# Side-chain replacements in a nanobody against a DUF2949 protein

The target is a DUF2949 domain-containing protein from Cyanophyceae.

Target sequence: MQPTLQTVIQPTSQPTSQPTLQQRLVKFLEHDLSIPTSAINMGLRQQEQSAPLPDNLLPMVLWQYGLITIEQLDQVFDWMEKA

Starting nanobody, numbered sequentially along the chain: QVQLVESGGGMVQPGGSLRLSCAASGFTFRDSPMSWVRRAPGKGPEWVSVILPRGGRTSYADSVEGRFTISRDNAKNTLYLQMNSLKPEDTALYYCARFKHPDEEGGLNYWGQGTQVTVSS

Every structure and outcome here comes from computed predictions rather than measurements.

## Pro33 to Val and Leu52 to Val

In the starting binder, Pro33 in CDR1 rests on the target's Met60 and Trp63, while Leu52 in CDR2 lies against its Leu73, Asp74 and Phe77. After both become valine, the binder shows a predicted loss in affinity.

No reliable bound structure emerges. Valine may be too short to replace leucine or may alter the loop that proline shapes, but the effects cannot be separated. The start remains the parent sequence, the best design so far and the basis for the next variant.

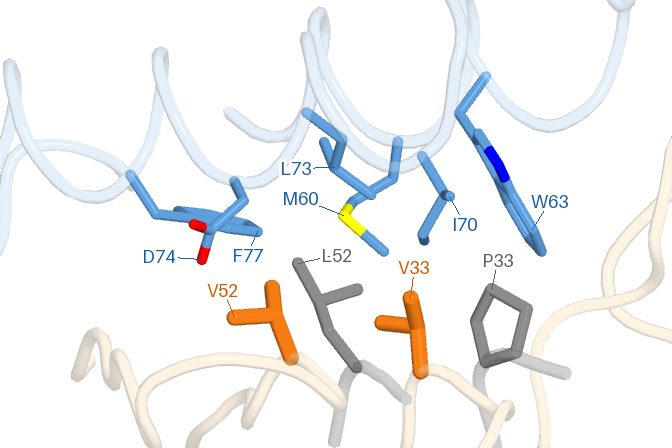
Binder Pro33 to Val and Leu52 to Val, with old side chains in gray, new ones in orange, and target residues including Met60, Trp63, Leu73 and Phe77 in blue. Dashes in these pictures mark polar contacts in a single prediction; some don't hold up in repeat predictions, and the text doesn't count them.

## Leu52 to Asp

Here binder Leu52 changes alone, placing a carboxylate where it meets target Leu73, Asp74 and Phe77. Once aspartate is in the sequence, predicted affinity is lower.

The binder's placement is uncertain. A negative charge is probably costly to bury beside hydrophobic side chains, especially with the target's Asp74 nearby.

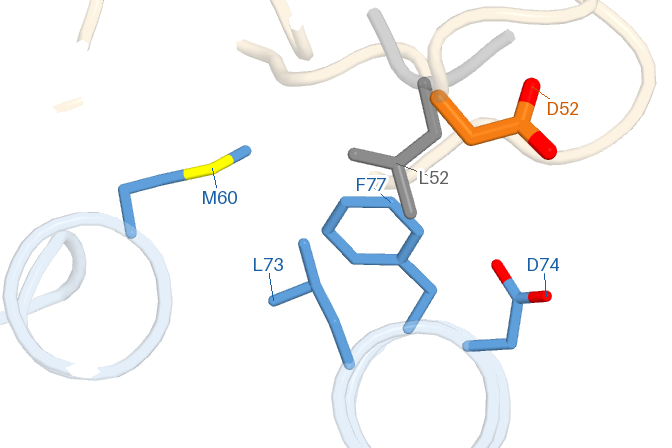
Binder Leu52 to Asp beside target Met60, Leu73, Asp74 and Phe77.

## Val50 to Ala

Val50, in the binder's CDR2, leans on the ring of target Phe77. Trimming it to alanine weakens the modelled interaction.

The new contacts cannot be assigned with confidence, but removing valine's branches would plausibly leave a gap against that ring.

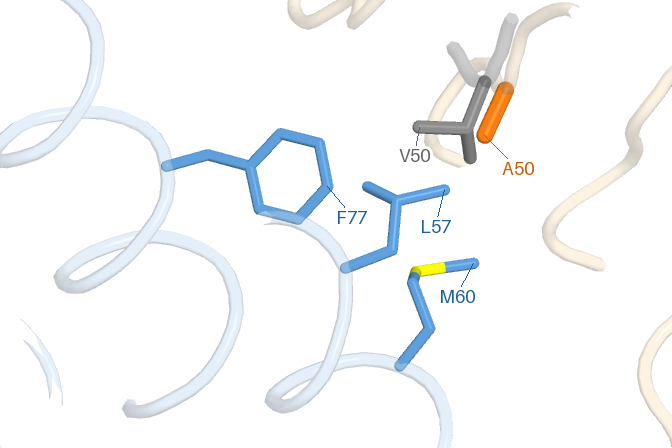
Binder Val50 to Ala with target Leu57, Met60 and Phe77.

## Lys100 to Thr

Lys100, in the binder's CDR3, only grazes target Trp63 and Gln64. The binder with threonine here is predicted to match the parent sequence.

Threonine brushes the same residues just as lightly, suggesting that lysine's length and charge add little. The parent sequence keeps Lys100.

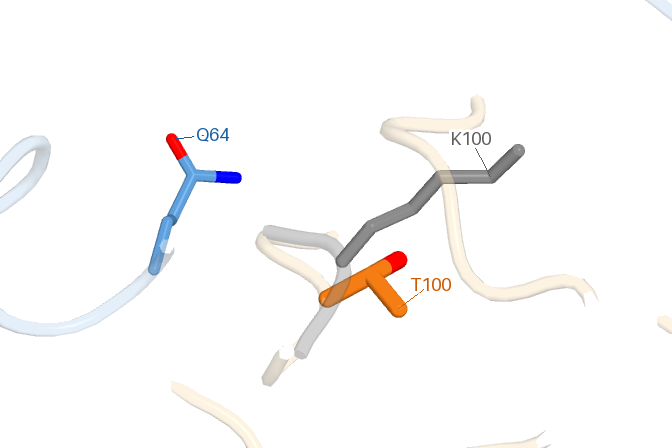
Binder Lys100 to Thr near target Gln64, with the old binder laid onto the new pose.

## Arg57 to Asn and Asn109 to Phe

Binder Arg57, in CDR2, forms salt bridges with target Asp74 and Asp78 and lies against Phe77. Binder Asn109, in CDR3, has no consistent partner. The variant with Asn57 and Phe109 is a keeper, predicted to bind better, and becomes the parent sequence.

Asn57 hydrogen-bonds to the same aspartates and still meets Phe77, so a neutral amide appears able to serve this acidic patch. Phe109 skims target Leu53, which binder Leu108 now also contacts. Meanwhile, binder Ser59 loses target Phe77, and binder Phe99 loses target Gln64. Either replacement, or both, could account for the gain.

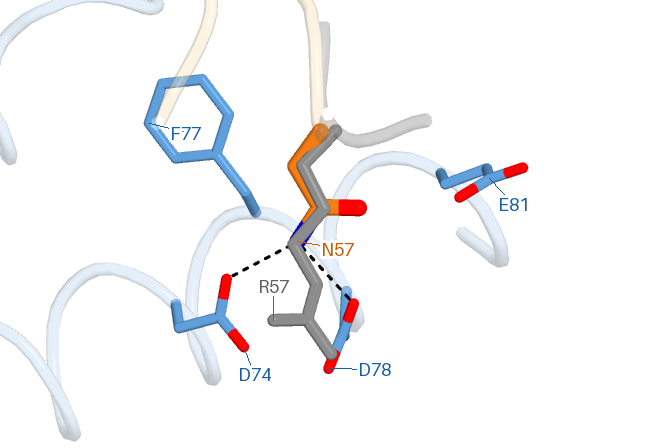
Binder Arg57 to Asn with target Asp74, Phe77, Asp78 and Glu81.

## Asn57 to Ile and Ser59 to Asp

Both of these CDR2 residues make hydrogen bonds, Asn57 to target Asp74 and Asp78, and Ser59 to target Asn56. With isoleucine and aspartate in their places, predicted binding deteriorates.

The model offers no dependable arrangement of the complex. Isoleucine's side chain cannot donate hydrogen bonds, and Asp59 brings negative charge toward an acidic helix, so either could be responsible.

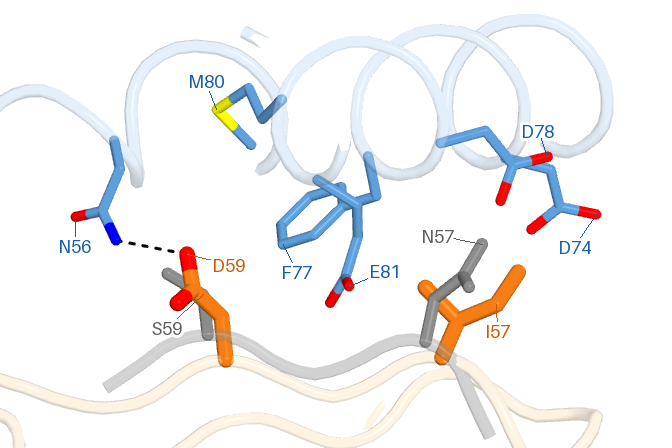
Binder Asn57 to Ile and Ser59 to Asp amid target residues including Asn56, Asp74, Phe77 and Asp78.

## Pro33 to Met and Val50 to Tyr

In the parent sequence, Pro33 contacts target Met60 and Trp63, and Val50 contacts target Met60 and Phe77. After they grow to methionine and tyrosine, the binder shows a large loss in computed affinity.

Its position on the target is unresolved, though crowding is a reasonable guess. Together with the alanine result, this hints that position 50 suits something about valine's size, although Met33 may share the blame here.

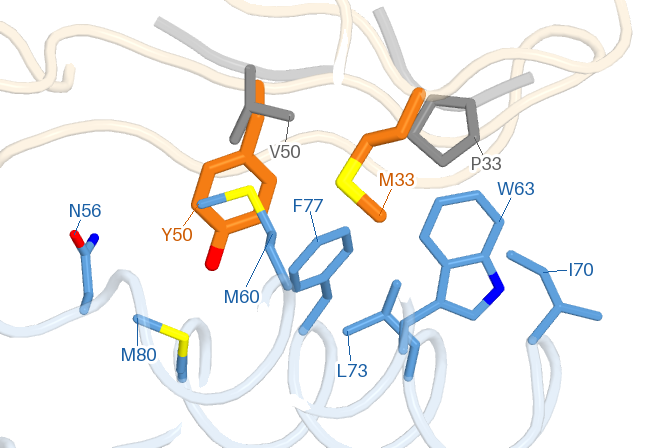
Binder Pro33 to Met and Val50 to Tyr with target residues including Met60, Trp63 and Phe77.

## Asn57 to Arg and Phe109 to Val

Binder Asn57, the hydrogen-bond partner of target Asp74 and Asp78, returns to arginine, while Phe109, at the edge of target Leu53, shrinks to valine. Once both are in place, expected affinity is lower.

There is no trustworthy structure to show whether the salt bridges return. The result again favors Asn57 and Phe109 as a pair without revealing which matters more.

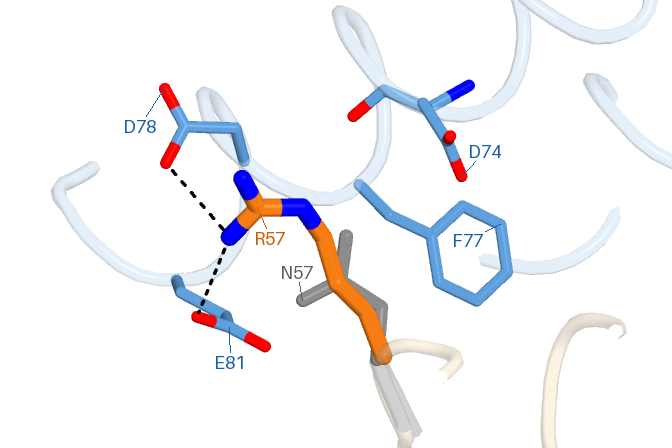
Binder Asn57 to Arg with target Asp74, Phe77, Asp78 and Glu81.

## Phe99 to Tyr

Phe99, in the binder's CDR3, sits against target Met60. Adding a hydroxyl to make tyrosine strengthens the predicted interaction, and Tyr99 joins the parent sequence.

The ring keeps Met60 and also reaches target Gln64. The backbone of binder Lys100 gains a hydrogen bond to Gln64, and binder Ser59 regains target Phe77, though contacts from binder Trp47, Pro102 and Leu108 to target Pro54, Gly66 and Leu53, respectively, drop away. An aromatic ring with a polar tip seems well suited to a spot between methionine and glutamine.

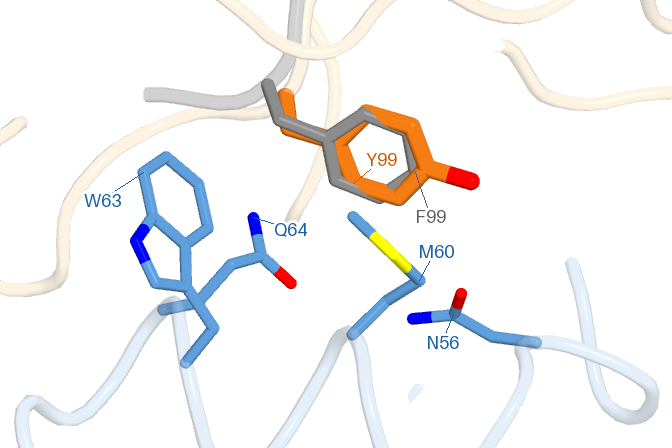
Binder Phe99 to Tyr with target Asn56, Met60, Trp63 and Gln64.

## Arg54 to Gln

Arg54, in the binder's CDR2, makes only glancing contact with target Asp74. The binder with glutamine here is predicted to underperform the parent sequence by a wide margin.

Gln54 grazes Asp74 too, and binder framework residues Pro45 and Trp111 pick up target Leu53. These contacts do not explain the drop. Lost long-range attraction between arginine and the acidic helix is one possibility.

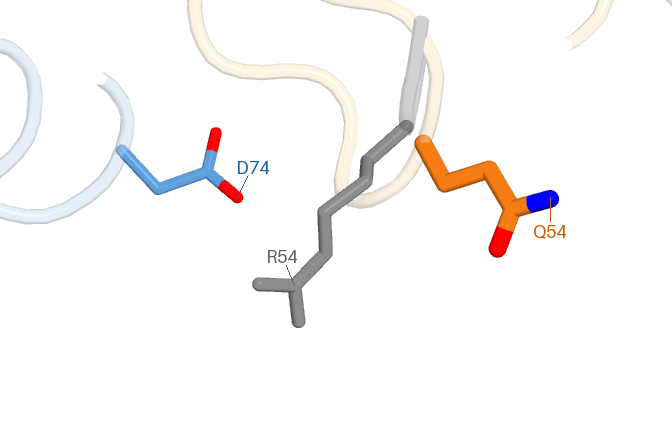
Binder Arg54 to Gln near target Asp74.

## Arg54 to Tyr and Lys100 to Gln

This variant replaces binder Arg54, on the fringe of target Asp74, along with Lys100, whose backbone bonds to target Gln64. The tyrosine and glutamine combination is one to drop, with weaker predicted binding.

Tyr54 settles against target Ile70, and Gln100 preserves the backbone bond. Binder Val37 and Trp111 gain target Pro54, while binder Leu52 loses its contact with target Met60. Removing positive charge could again be the cost, though neither replacement is isolated.

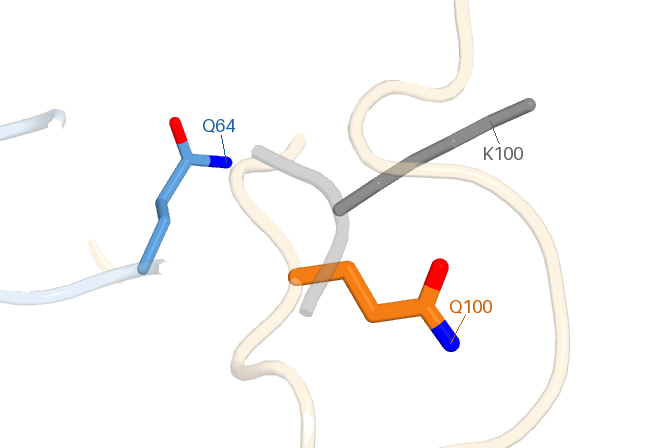
Binder Lys100 to Gln beside target Gln64.

## Leu52 to Arg and His101 to Asp

Binder Leu52 nestles among target Met60, Leu73, Asp74 and Phe77, and His101 in CDR3 rests on target Trp63. With arginine and aspartate at these positions, modelled binding deteriorates sharply.

No convincing complex is predicted. Both replacements put charge against largely nonpolar surface, probably at a greater cost than any pairing of arginine with Asp74 could repay.

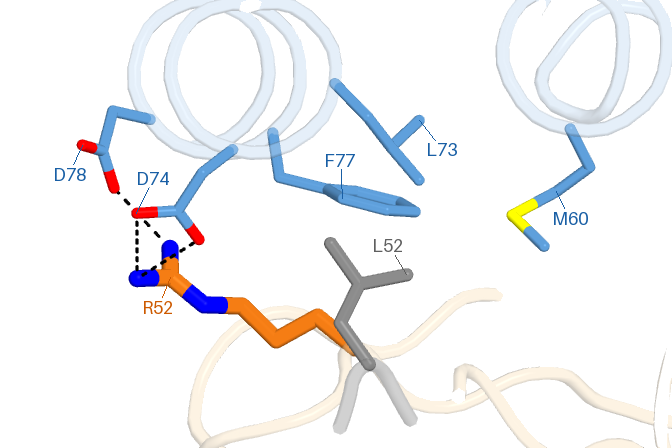
Binder Leu52 to Arg with target Met60, Leu73, Asp74, Phe77 and Asp78.

## Leu52 to Ile and Ser59 to Asn

Binder Leu52 and Ser59 both touch target Phe77, with the leucine also reaching Met60, Leu73 and Asp74. After the switch to isoleucine and asparagine, the binder shows a large predicted loss in affinity.

The bound geometry is uncertain. Isoleucine is as greasy as leucine but branches closer to the backbone, which may spoil the fit. The extra bulk of Asn59 could also contribute.

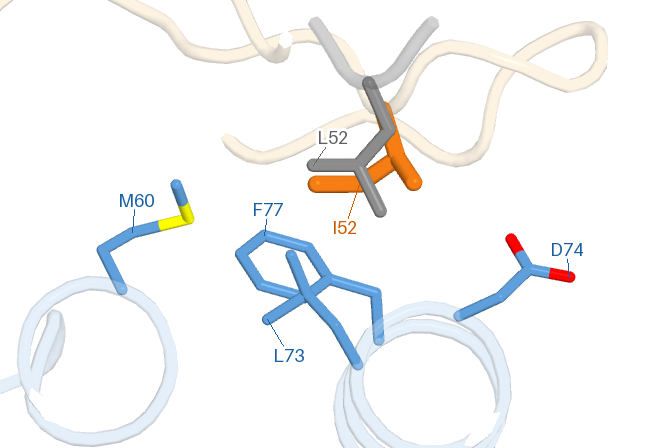
Binder Leu52 to Ile with target Met60, Leu73, Asp74 and Phe77.

## Thr58 to Asp and Tyr99 to Phe

Thr58, in the binder's CDR2, just brushes target Phe77, while Tyr99 spans target Met60 and Gln64. Once aspartate and phenylalanine replace them, computed affinity is far lower.

Asp58 lands near the like charge of target Glu81, and Phe99 holds Met60 but loses Gln64. Binder Trp47 also trades target Leu53 for Pro54. The earlier single replacement at position 99 suggests that losing the hydroxyl explains part of the decline, and repulsion plausibly adds to it.

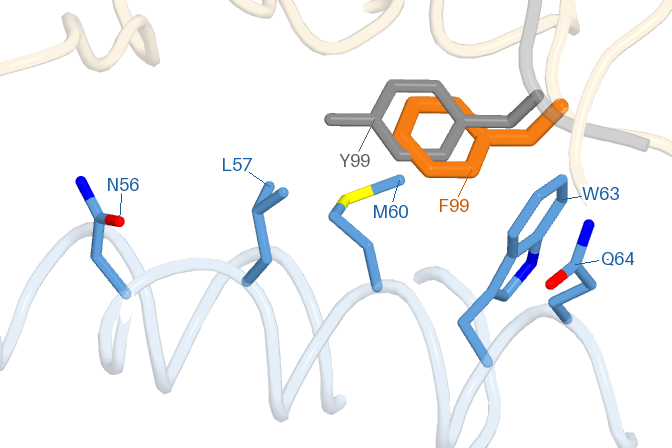
Binder Tyr99 to Phe with target residues including Met60, Trp63 and Gln64.

## Pro102 to Trp

Pro102, in the binder's CDR3, lies against target Gln64 and Tyr65. Replacing it with tryptophan greatly strengthens the predicted interaction, and this variant becomes the parent sequence.

Trp102 keeps both neighbors and adds a backbone-to-backbone hydrogen bond with Gln64. Binder Leu108 now meets Gln64 as well, and binder Trp111 reaches target Pro52. Unlike proline, tryptophan has a backbone NH to donate and a broad ring surface, so both main chain and side chain may help.

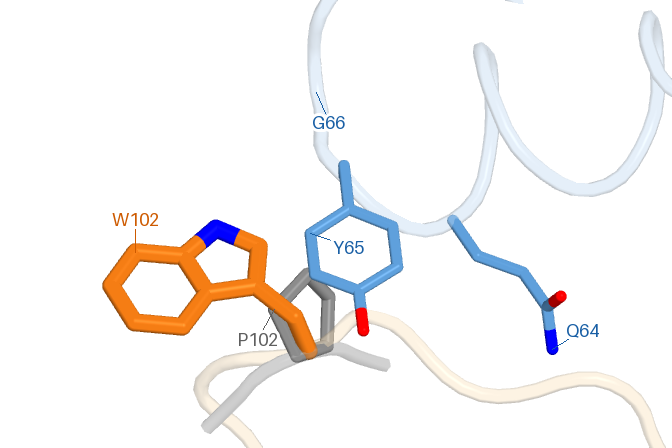
Binder Pro102 to Trp with target Gln64, Tyr65 and Gly66.

## Pro33 to Ala and Leu52 to Ile

Binder Pro33 and Leu52 share target Met60, alongside their other contacts. With alanine and isoleucine there, the binder is predicted to fall far short of the parent sequence.

Ala33 retains target Trp63, and Ile52 retains target Leu73, Asp74 and Phe77, but both let go of Met60. Binder Trp47 also loses a backbone hydrogen bond to target Asp55, and binder Leu108 no longer presses on target Gln64. Looser packing around Met60 is a likely cause, with each replacement's share unknown.

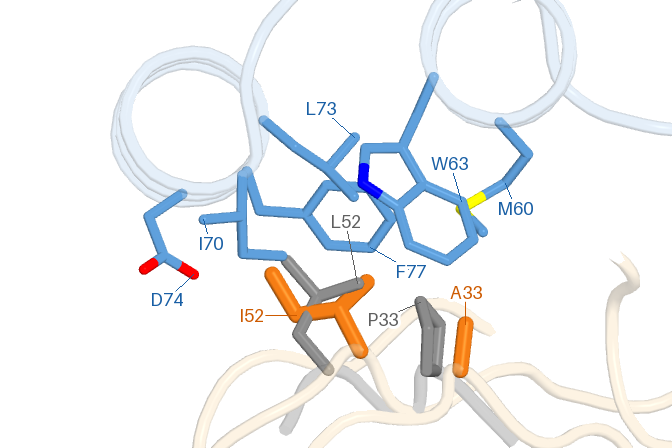
Binder Pro33 to Ala and Leu52 to Ile with target residues including Met60, Trp63, Leu73 and Phe77.

## Lys100 to Thr alongside Tyr99 and Trp102

Binder Lys100 now hydrogen-bonds to target Gln64 through its backbone. The threonine variant brings no predicted gain and no loss, so lysine stays.

Thr100 makes the same bond, probably because a backbone contact depends little on the side chain. Binder Arg54 closes on target Asp74 and binder Trp102 eases off target Gln64, with no apparent net effect.

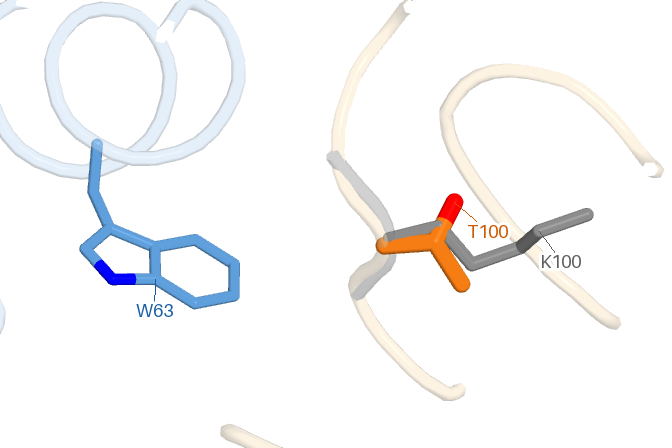
Binder Lys100 to Thr near target Trp63.

## Arg30 to Ser

Arg30, in the binder's CDR1, has no lasting contact with the target. With serine in its place, predicted binding holds steady.

Ser30 finds no steady partner either, as expected for a position outside the interface. The replacement is not carried forward.

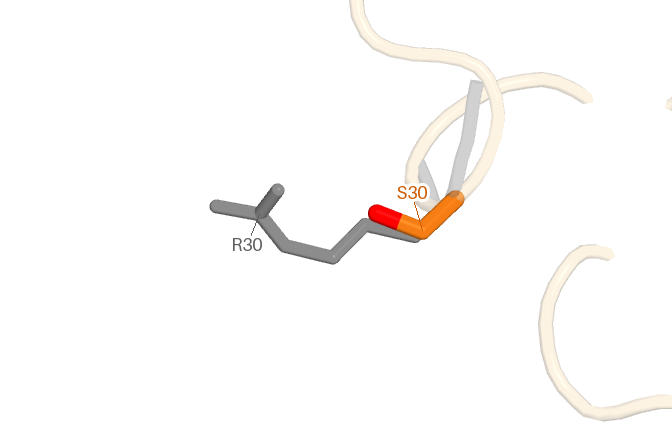
Binder Arg30 to Ser, with no target residue close enough to be drawn.

## The resulting design

The best design overall carries Arg57 to Asn, Phe99 to Tyr, Pro102 to Trp and Asn109 to Phe. It is predicted to bind far better than the start, and its interface is modelled with confidence.

Final sequence: QVQLVESGGGMVQPGGSLRLSCAASGFTFRDSPMSWVRRAPGKGPEWVSVILPRGGNTSYADSVEGRFTISRDNAKNTLYLQMNSLKPEDTALYYCARYKHWDEEGGLFYWGQGTQVTVSS

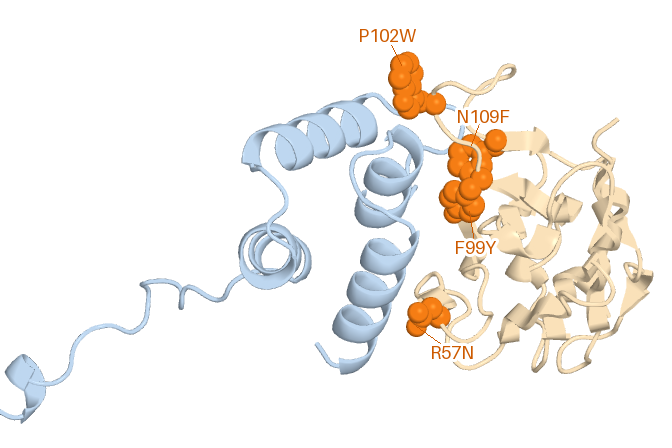
The whole final complex, with the target in pale blue, the binder in pale orange and the side chains that differ from the start as orange spheres.

## What this target wants from a binder

The predictions favor closely fitted nonpolar side chains against the target's Met60, Trp63, Leu73 and Phe77. Binder Pro33, Val50 and Leu52 supply them, with His101 also resting on Trp63. Every variant that alters position 33, 50 or 52 fares worse, although Pro33 is never changed alone.

Around target Gln64 and Tyr65, they favor aromatic residues and backbone hydrogen bonds from CDR3. Tyr99 and Trp102 have the clearest support, since each improves predicted binding as a single replacement. Binder position 100 accepts lysine or threonine.

Along the acidic stretch containing target Asp74 and Asp78, the preferred binder has a hydrogen-bonding Asn57 and keeps a positive Arg54. Asn57 is supported only together with Phe109, which in the final model joins framework Val37, Trp47 and Trp111 in covering the target loop around Pro52 and Leu53.

The predictions argue against burying charge at binder position 52, shrinking Val50 or giving up Arg54. Paired replacements also caution against aspartate at binder positions 58, 59 and 101, extra bulk at 33 and 50, and even the seemingly mild isoleucine at 52.